Side-chain swaps in a minibinder against a TIM barrel protein

The target is a xylose isomerase-like TIM barrel domain-containing protein from Burkholderiales.

Target sequence: MKAVSRGRDAAIARYEERLRWAAERAAPARVDVLIEPINPHDMPGYLLQRQDEAHAIVERIGATNLKVQMDLYHCERVEGDAAALIRHWLPTGRVGHFQIAGVPHRHEPDEGALDWRGALSAIDEIAAATGWEGWVGCEYRPRRGLEPGGTSGGLAWMRAVPDGAWI

Starting binder, 71 residues: MKEFVLYVLKNGEYISVVIEANNKKEAEEEAKKFKGIVIPKSELTIDNIKDGIIVLDDEGITAAIPKSKLK

Here is the predicted structure of the unmutated complex.
Amino acid sequence: MKAVSRGRDAAIARYEERLRWAAERAAPARVDVLIEPINPHDMPGYLLQRQDEAHAIVERIGATNLKVQMDLYHCERVEGDAAALIRHWLPTGRVGHFQIAGVPHRHEPDEGALDWRGALSAIDEIAAATGWEGWVGCEYRPRRGLEPGGTSGGLAWMRAVPDGAWI
Amino acid sequence: MKEFVLYVLKNGEYISVVIEANNKKEAEEEAKKFKGIVIPKSELTIDNIKDGIIVLDDEGITAAIPKSKLK
Repeated sequence: MKAVSRGRDAAIARYEERLRWAAERAAPARVDVLIEPINPHDMPGYLLQRQDEAHAIVERIGATNLKVQMDLYHCERVEGDAAALIRHWLPTGRVGHFQIAGVPHRHEPDEGALDWRGALSAIDEIAAATGWEGWVGCEYRPRRGLEPGGTSGGLAWMRAVPDGAWI
Repeated sequence: MKEFVLYVLKNGEYISVVIEANNKKEAEEEAKKFKGIVIPKSELTIDNIKDGIIVLDDEGITAAIPKSKLK
């Protein structure tokens, strides 16, 4: 455990130096730099897997334009309960962008175990309360393929929800 | 075939998605179904982005996203 922790600590320290540099370089253009936790099944050996680890890095560096990308597909696969994670982390001000896709196969957001309506409702509620103006990116493998209309054909859920609220 | 970013405002949420179309006119027609707009993805480069987002992993920059496209 401790030897693994020391090797990991060194890797994180190098990553933090690169992030400080990137944030400083991006700031004059008003560009946010985001880091993204990724589940270990899709990317074995990737340094950053959990939201709490990512938020700790961002907080330690303290650059106002350095934030976390919450990919709810990865969040659900690693930690579960994406809506609870949204309610915990979004109010911190350290979330810069969301991504959404179905769990576990990363197809359309409305396919599988992700409570996408609850997730979008949580984001909307907290954004209204805090003034958060970020985006939710739909990043998935379209079931209909990548020909014209393939990806957008998977967004019927967005049109099917009545105007007014996600729930 | 080309890539476009579709931007939609739905139920208070700013939603984006990369879509495929043969040209901008087709992408715009698709965007109308969602009351959205499209921007060619080729116009969204690190050299051209202001007021945007970049995603950084341990190998470099993996994405660039404008902060706002509905203004």

All structures and outcomes here are computed predictions, not experimental measurements.

The first trial makes the swaps Asn11Asp, Glu13Arg and Glu30Asp in the starting binder, which serves as the reference. By the model, the variant is less likely to bind. Arg13 forms a salt bridge with target Asp124 but leaves the hydrophobic patch around Leu120, Ile123 and Trp166. Asp11 loses the loop's hydrogen bonds to the backbone of target Pro162, Gly164 and Ala165, and Asp30 loses the bond to target Ser152. Any of these losses could outweigh the new charge pair.

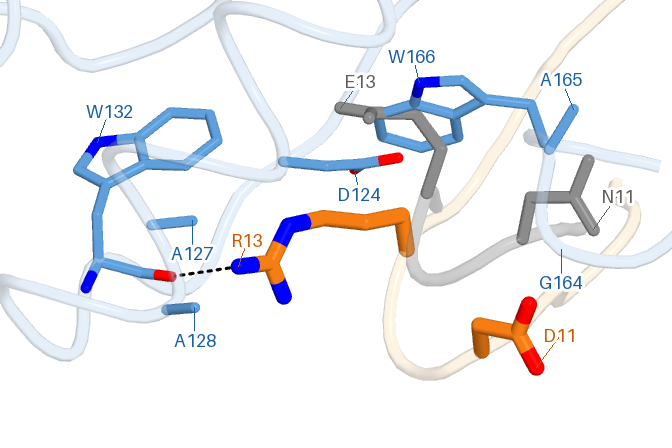
Glu13Arg and Asn11Asp near target Asp124, Gly164, Ala165 and Trp166, with old side chains gray, new ones orange and target residues blue. Here and below, any dashes link polar atoms that lie close in one sampled model; some don't hold up in repeat predictions, and the text doesn't count them.

The next trial combines Tyr14Asn, Glu20Pro and Lys69Pro, and binding is predicted to be less likely. Asn14 keeps its strand pairing with target Val136 and adds a hydrogen bond to Gly134, while Pro69 reaches target Trp135. Pro20, however, cannot make the glutamate's hydrogen bond to target Thr151, and proline may also strain the binder's strand.

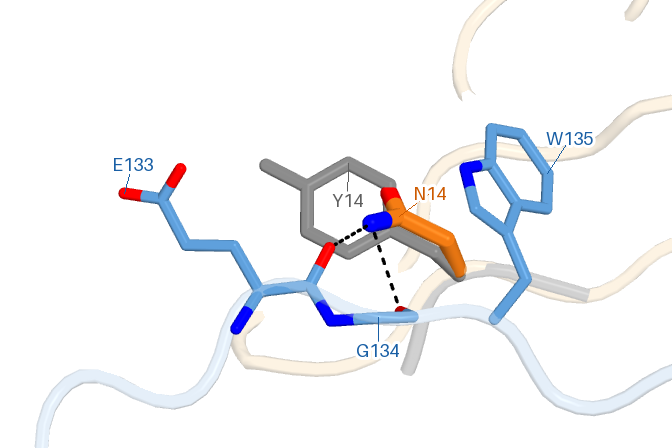
Tyr14Asn beside target Glu133, Gly134 and Trp135.

Lys33Glu, in the binder's helix, lowers the modelled likelihood of binding. Glu33 gains a salt bridge with target Arg159, but binder Met1 leaves target Glu147 and Pro148, and binder Val8 leaves Met158. The gain may not repay these losses elsewhere.

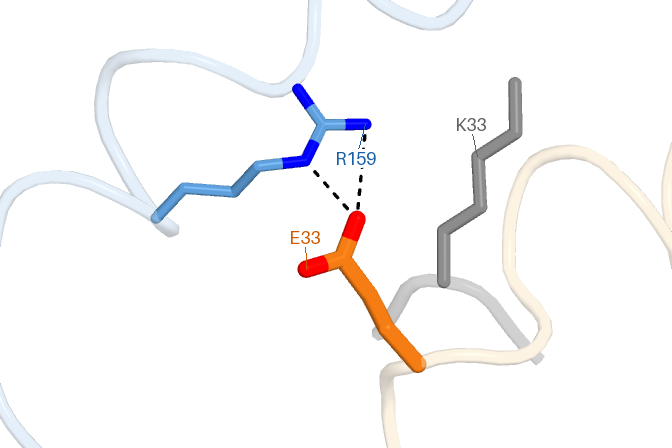
Lys33Glu beside target Arg159.

With Tyr7Phe, the model finds binding about as likely as before. Either ring lies against target Trp135, suggesting that the hydroxyl contributes little. The reference is kept.

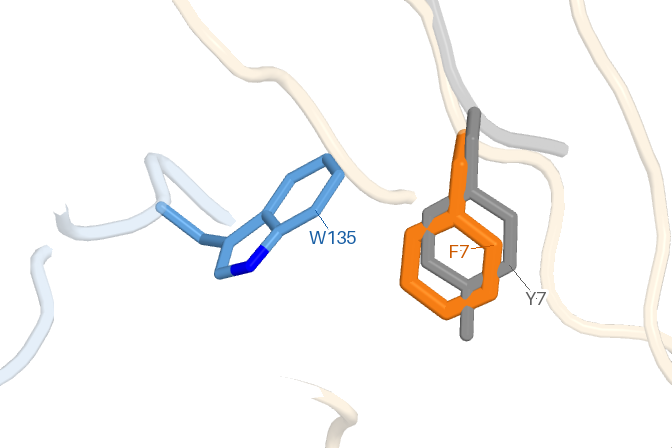
Tyr7Phe beside target Trp135.

Val55Tyr makes the binder far less likely to bind, by the model. Val55 sits in a binder strand against target Leu34, and the variant cannot be placed reliably on the target. The site may lack room for a large ring.

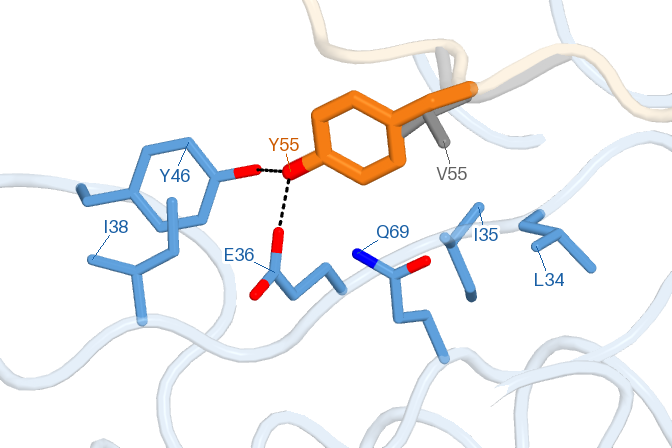
Val55Tyr among target Leu34, Glu36 and Tyr46.

A trial of Asn11Lys, Lys67Met and Leu70Met leaves predicted binding far less likely. Both methionines touch target Trp135, but Met67 gives up the salt bridge with target Asp32, and Lys11 has no lasting hold on the target loop that Asn11 bonded to. Lost polar anchors are a plausible cause.

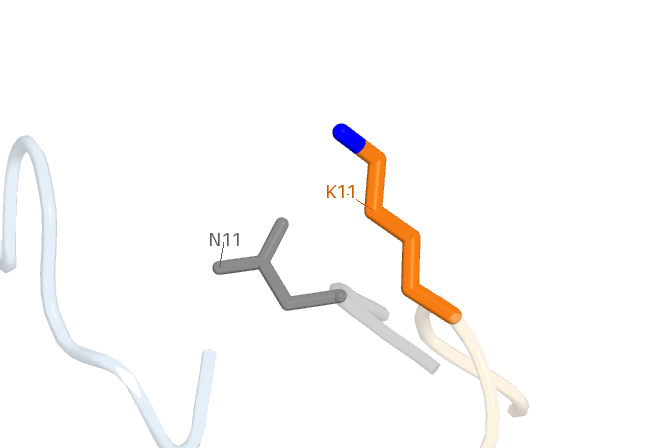
Asn11Lys, with the old binder laid onto the new pose and no target residue near enough to draw.

Met1Phe, Phe34Met and Leu70Asp together are also far less likely to bind in the model, which finds no dependable arrangement. In the reference, Met1 meets target Glu147 and Pro148, Phe34 rests on target Ser152, Leu155 and Arg159, and Leu70 touches target Trp135. With all these nonpolar contacts altered at once, no single swap can be blamed.

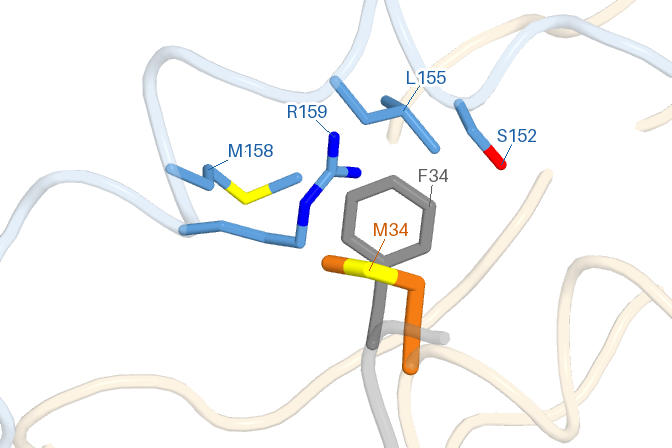
Phe34Met near target Ser152, Leu155, Met158 and Arg159.

Ile54Val reduces the computed chance of binding. Valine retains the contacts with target Val31 and Val33 and the backbone bonds to Asp32 and Leu34, so the contacts do not explain the drop. The smaller side chain may simply bury less surface.

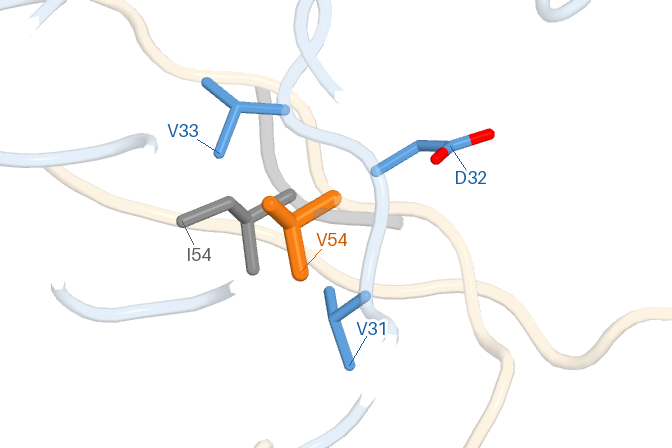
Ile54Val against target Val31, Asp32 and Val33.

After Pro66Asp, the binder is less likely to bind, according to the model. Pro66 only grazes target Trp135, and Asp66 makes no persistent contact. Contacts shift elsewhere: binder Asp47 pairs with target Arg25, while binder Met1 lets go and Asn11 loses its bond to target Pro162. The proline may matter mainly for the binder's shape.

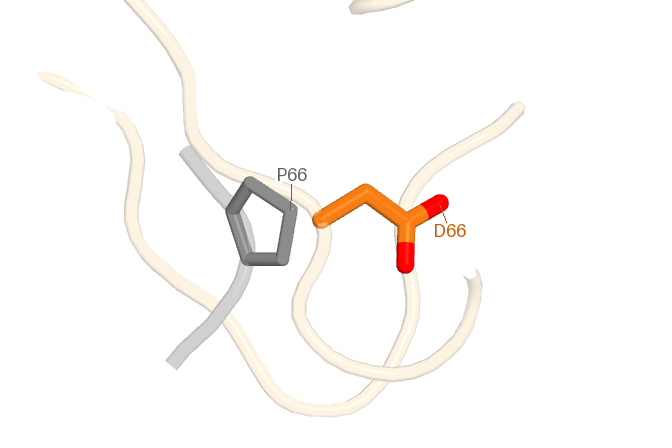
Pro66Asp, with no target residue near enough to draw.

The model rates Ile15Val less likely to bind. Isoleucine spans target Met158 and Trp166, whereas valine reaches only Met158, and the nearby binder Asn11 loosens its hold. This hydrophobic site seems to need the extra carbon.

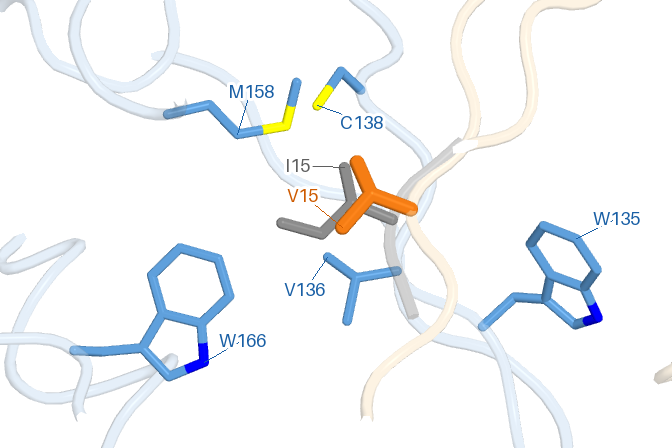
Ile15Val near target Met158 and Trp166.

Glu13His, Ile49Gln and Asp58Thr jointly make predicted binding less likely. His13 hydrogen-bonds to target Asp124 but, like Arg13, abandons the hydrophobic patch. Gln49 stays marginal, and Thr58 gains contacts with target Tyr15 and Arg18. The vacated patch is a possible cause, though this trial does not isolate it.

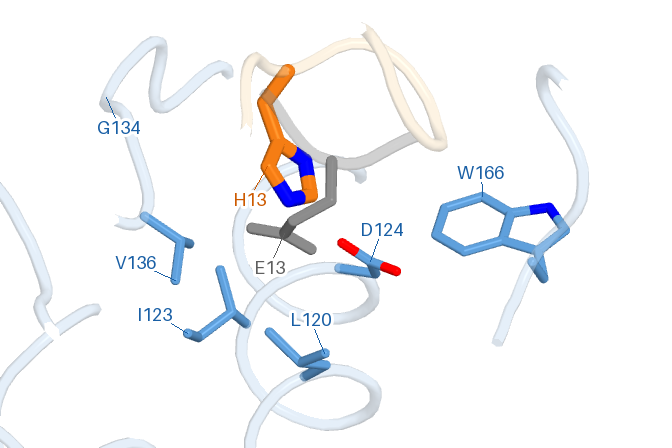
Glu13His near target Leu120, Ile123, Asp124 and Trp166.

For Pro66Leu, the computed likelihood of binding falls sharply, and the complex has no trustworthy pose. The proline's faint contact with target Trp135 hardly explains this. Since both a charged and a hydrophobic replacement fare poorly, proline's backbone constraint may be what counts.

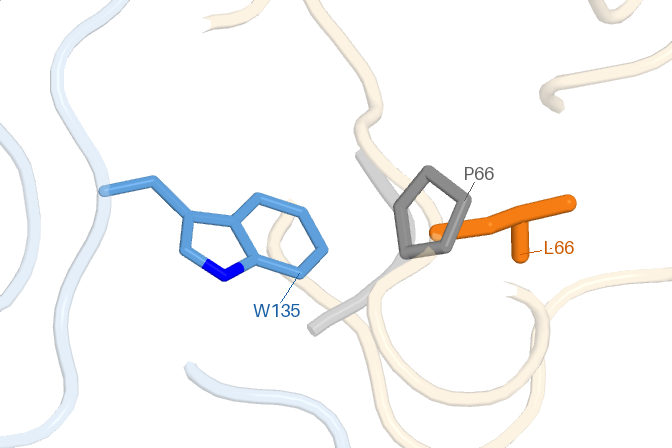
Pro66Leu beside target Trp135.

The variant with Glu20Leu, Lys35Arg and Ile49Trp is much less likely to bind, by the model, and its position is uncertain. Leucine cannot supply Glu20's hydrogen bond to target Thr151, and tryptophan adds bulk where Ile49 just brushes target Ala29 and Val31. Lys35 has no stable contact to lose. The individual effects cannot be separated.

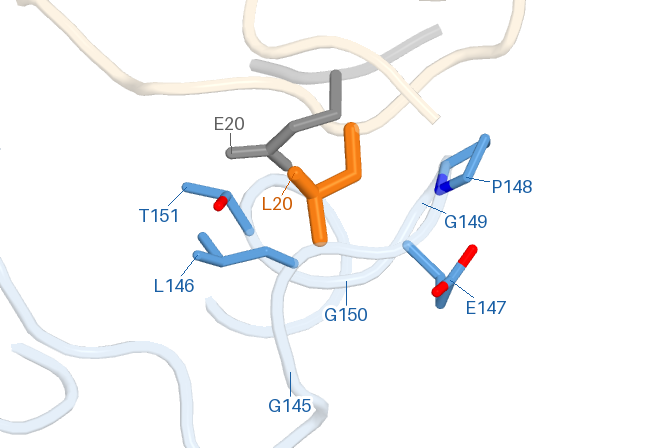
Glu20Leu near target Leu146 and Thr151, with the variant laid onto the earlier design's pose.

Leu70Ile leaves the modelled chance of binding essentially unchanged. Both isomers touch target Trp135, so this contact appears tolerant of a change in branching. The swap is not retained.

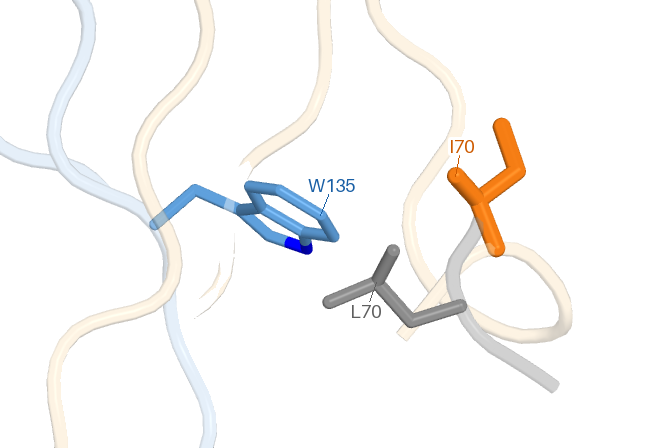
Leu70Ile beside target Trp135.

Lys67Gly is less likely to bind in the prediction. Removing the side chain removes the salt bridge with target Asp32, as Met67 did. This single swap supports a role for that charge pair, although glycine may also loosen the binder's loop.

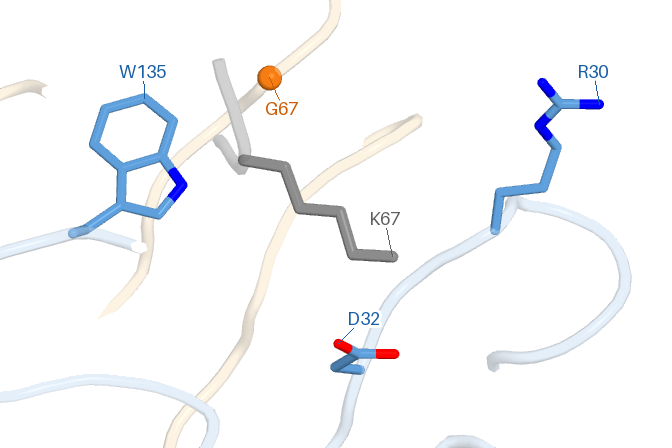
Lys67Gly near target Arg30, Asp32 and Trp135.

With Tyr7Asp, Ile15Tyr and Ile65Tyr, the model considers binding far less likely and settles on no reliable complex. Asp7 replaces a ring next to target Trp135 with a charge. The tyrosines add bulk where Ile15 meets target Met158 and Trp166 and where Ile65 meets target His97. Lost packing or crowding could be responsible.

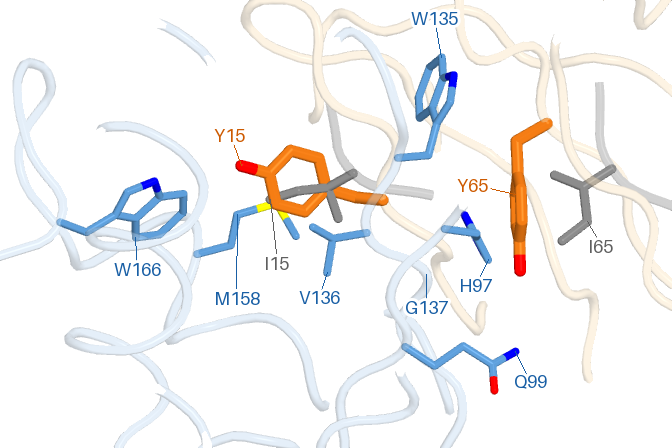
Ile15Tyr and Ile65Tyr near target His97, Met158 and Trp166, with the variant laid onto the earlier design's pose.

Glu13Leu is more likely to bind, by the model, and becomes the reference. Glu13 lay on the hydrophobic patch with its negative charge close to target Asp124. Leucine gives up a hydrogen bond to that residue's backbone and the contact with target Val136, but still covers Leu120, Ile123 and Trp166. Arginine and histidine also removed the like charge yet left the patch, so the gain probably comes from relieving repulsion while keeping the patch covered.

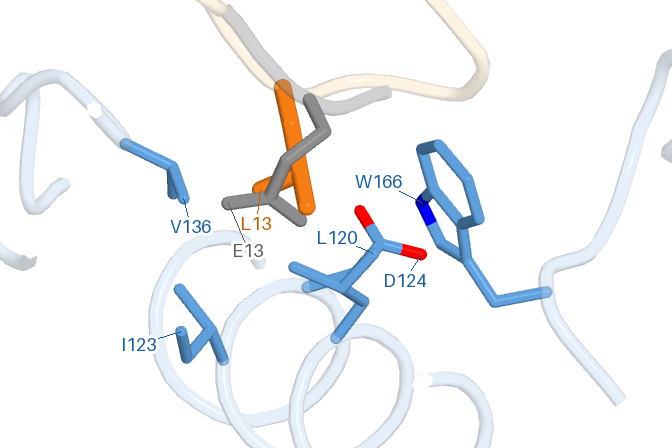
Glu13Leu among target Leu120, Ile123, Asp124, Val136 and Trp166.

Adding Val18Thr, Ile54Phe and Asp57Lys to this reference raises the predicted likelihood of binding, and all three are carried forward. Asp57 scarcely reached target Tyr46, whereas Lys57 forms a salt bridge with target Glu36. Phe54 keeps the contact with target Val31 and the backbone bond to Asp32, but loses the bond to Leu34. Thr18, like valine, only skims target Thr151. The salt bridge is an attractive explanation, but no variant tests it alone.

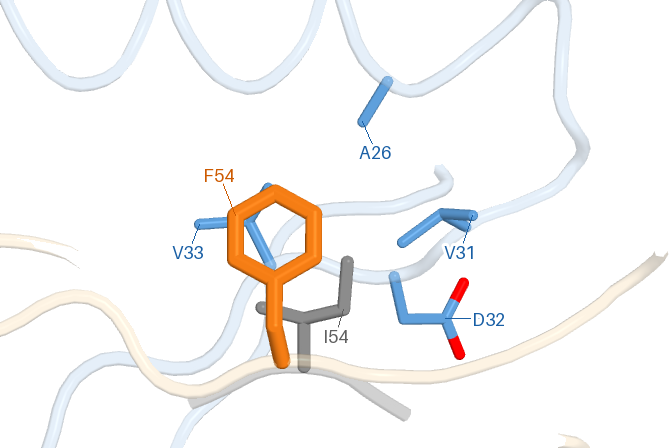
Ile54Phe near target Ala26, Val31, Asp32 and Val33.

The best design therefore carries Glu13Leu, Val18Thr, Ile54Phe and Asp57Lys. By the model, it is far more likely to bind than the starting binder, and its interface is predicted with confidence.

Final binder: MKEFVLYVLKNGLYISVTIEANNKKEAEEEAKKFKGIVIPKSELTIDNIKDGIFVLKDEGITAAIPKSKLK

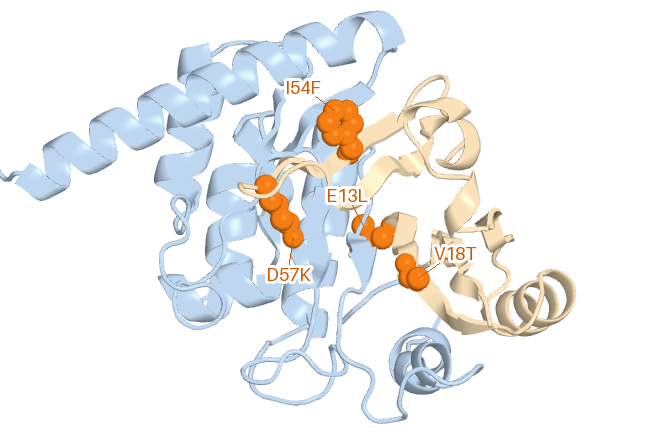
The final complex, with the target pale blue, the binder pale orange and side chains that differ from the start as orange spheres.

The predictions favor a binder that pairs strands with two stretches of this target: binder residues 14 and 16 with target Val136 and Cys138, and binder residues 54 and 56 with target Asp32 and Leu34. Around these, they favor fitted hydrophobic side chains: leucine at binder position 13 for the target patch beside Asp124, isoleucine at 15 for target Met158 and Trp166, a compact valine at 55, and something larger than valine at 54. Phe34 against the target's Leu155 helix and Pro66 are also worth keeping.

Among polar binder residues, the predictions support Asn11 for the backbone of the target's C-terminal loop, Glu20 for target Thr151 and Lys57 for target Glu36, though each was changed only alongside other swaps. Lys67 helps in the starting design, but its salt bridge is absent from the final complex. The changes to avoid are a negative charge beside target Asp124, a large ring at binder position 55, replacement of Pro66, and new charge pairs that come at the cost of hydrophobic contact.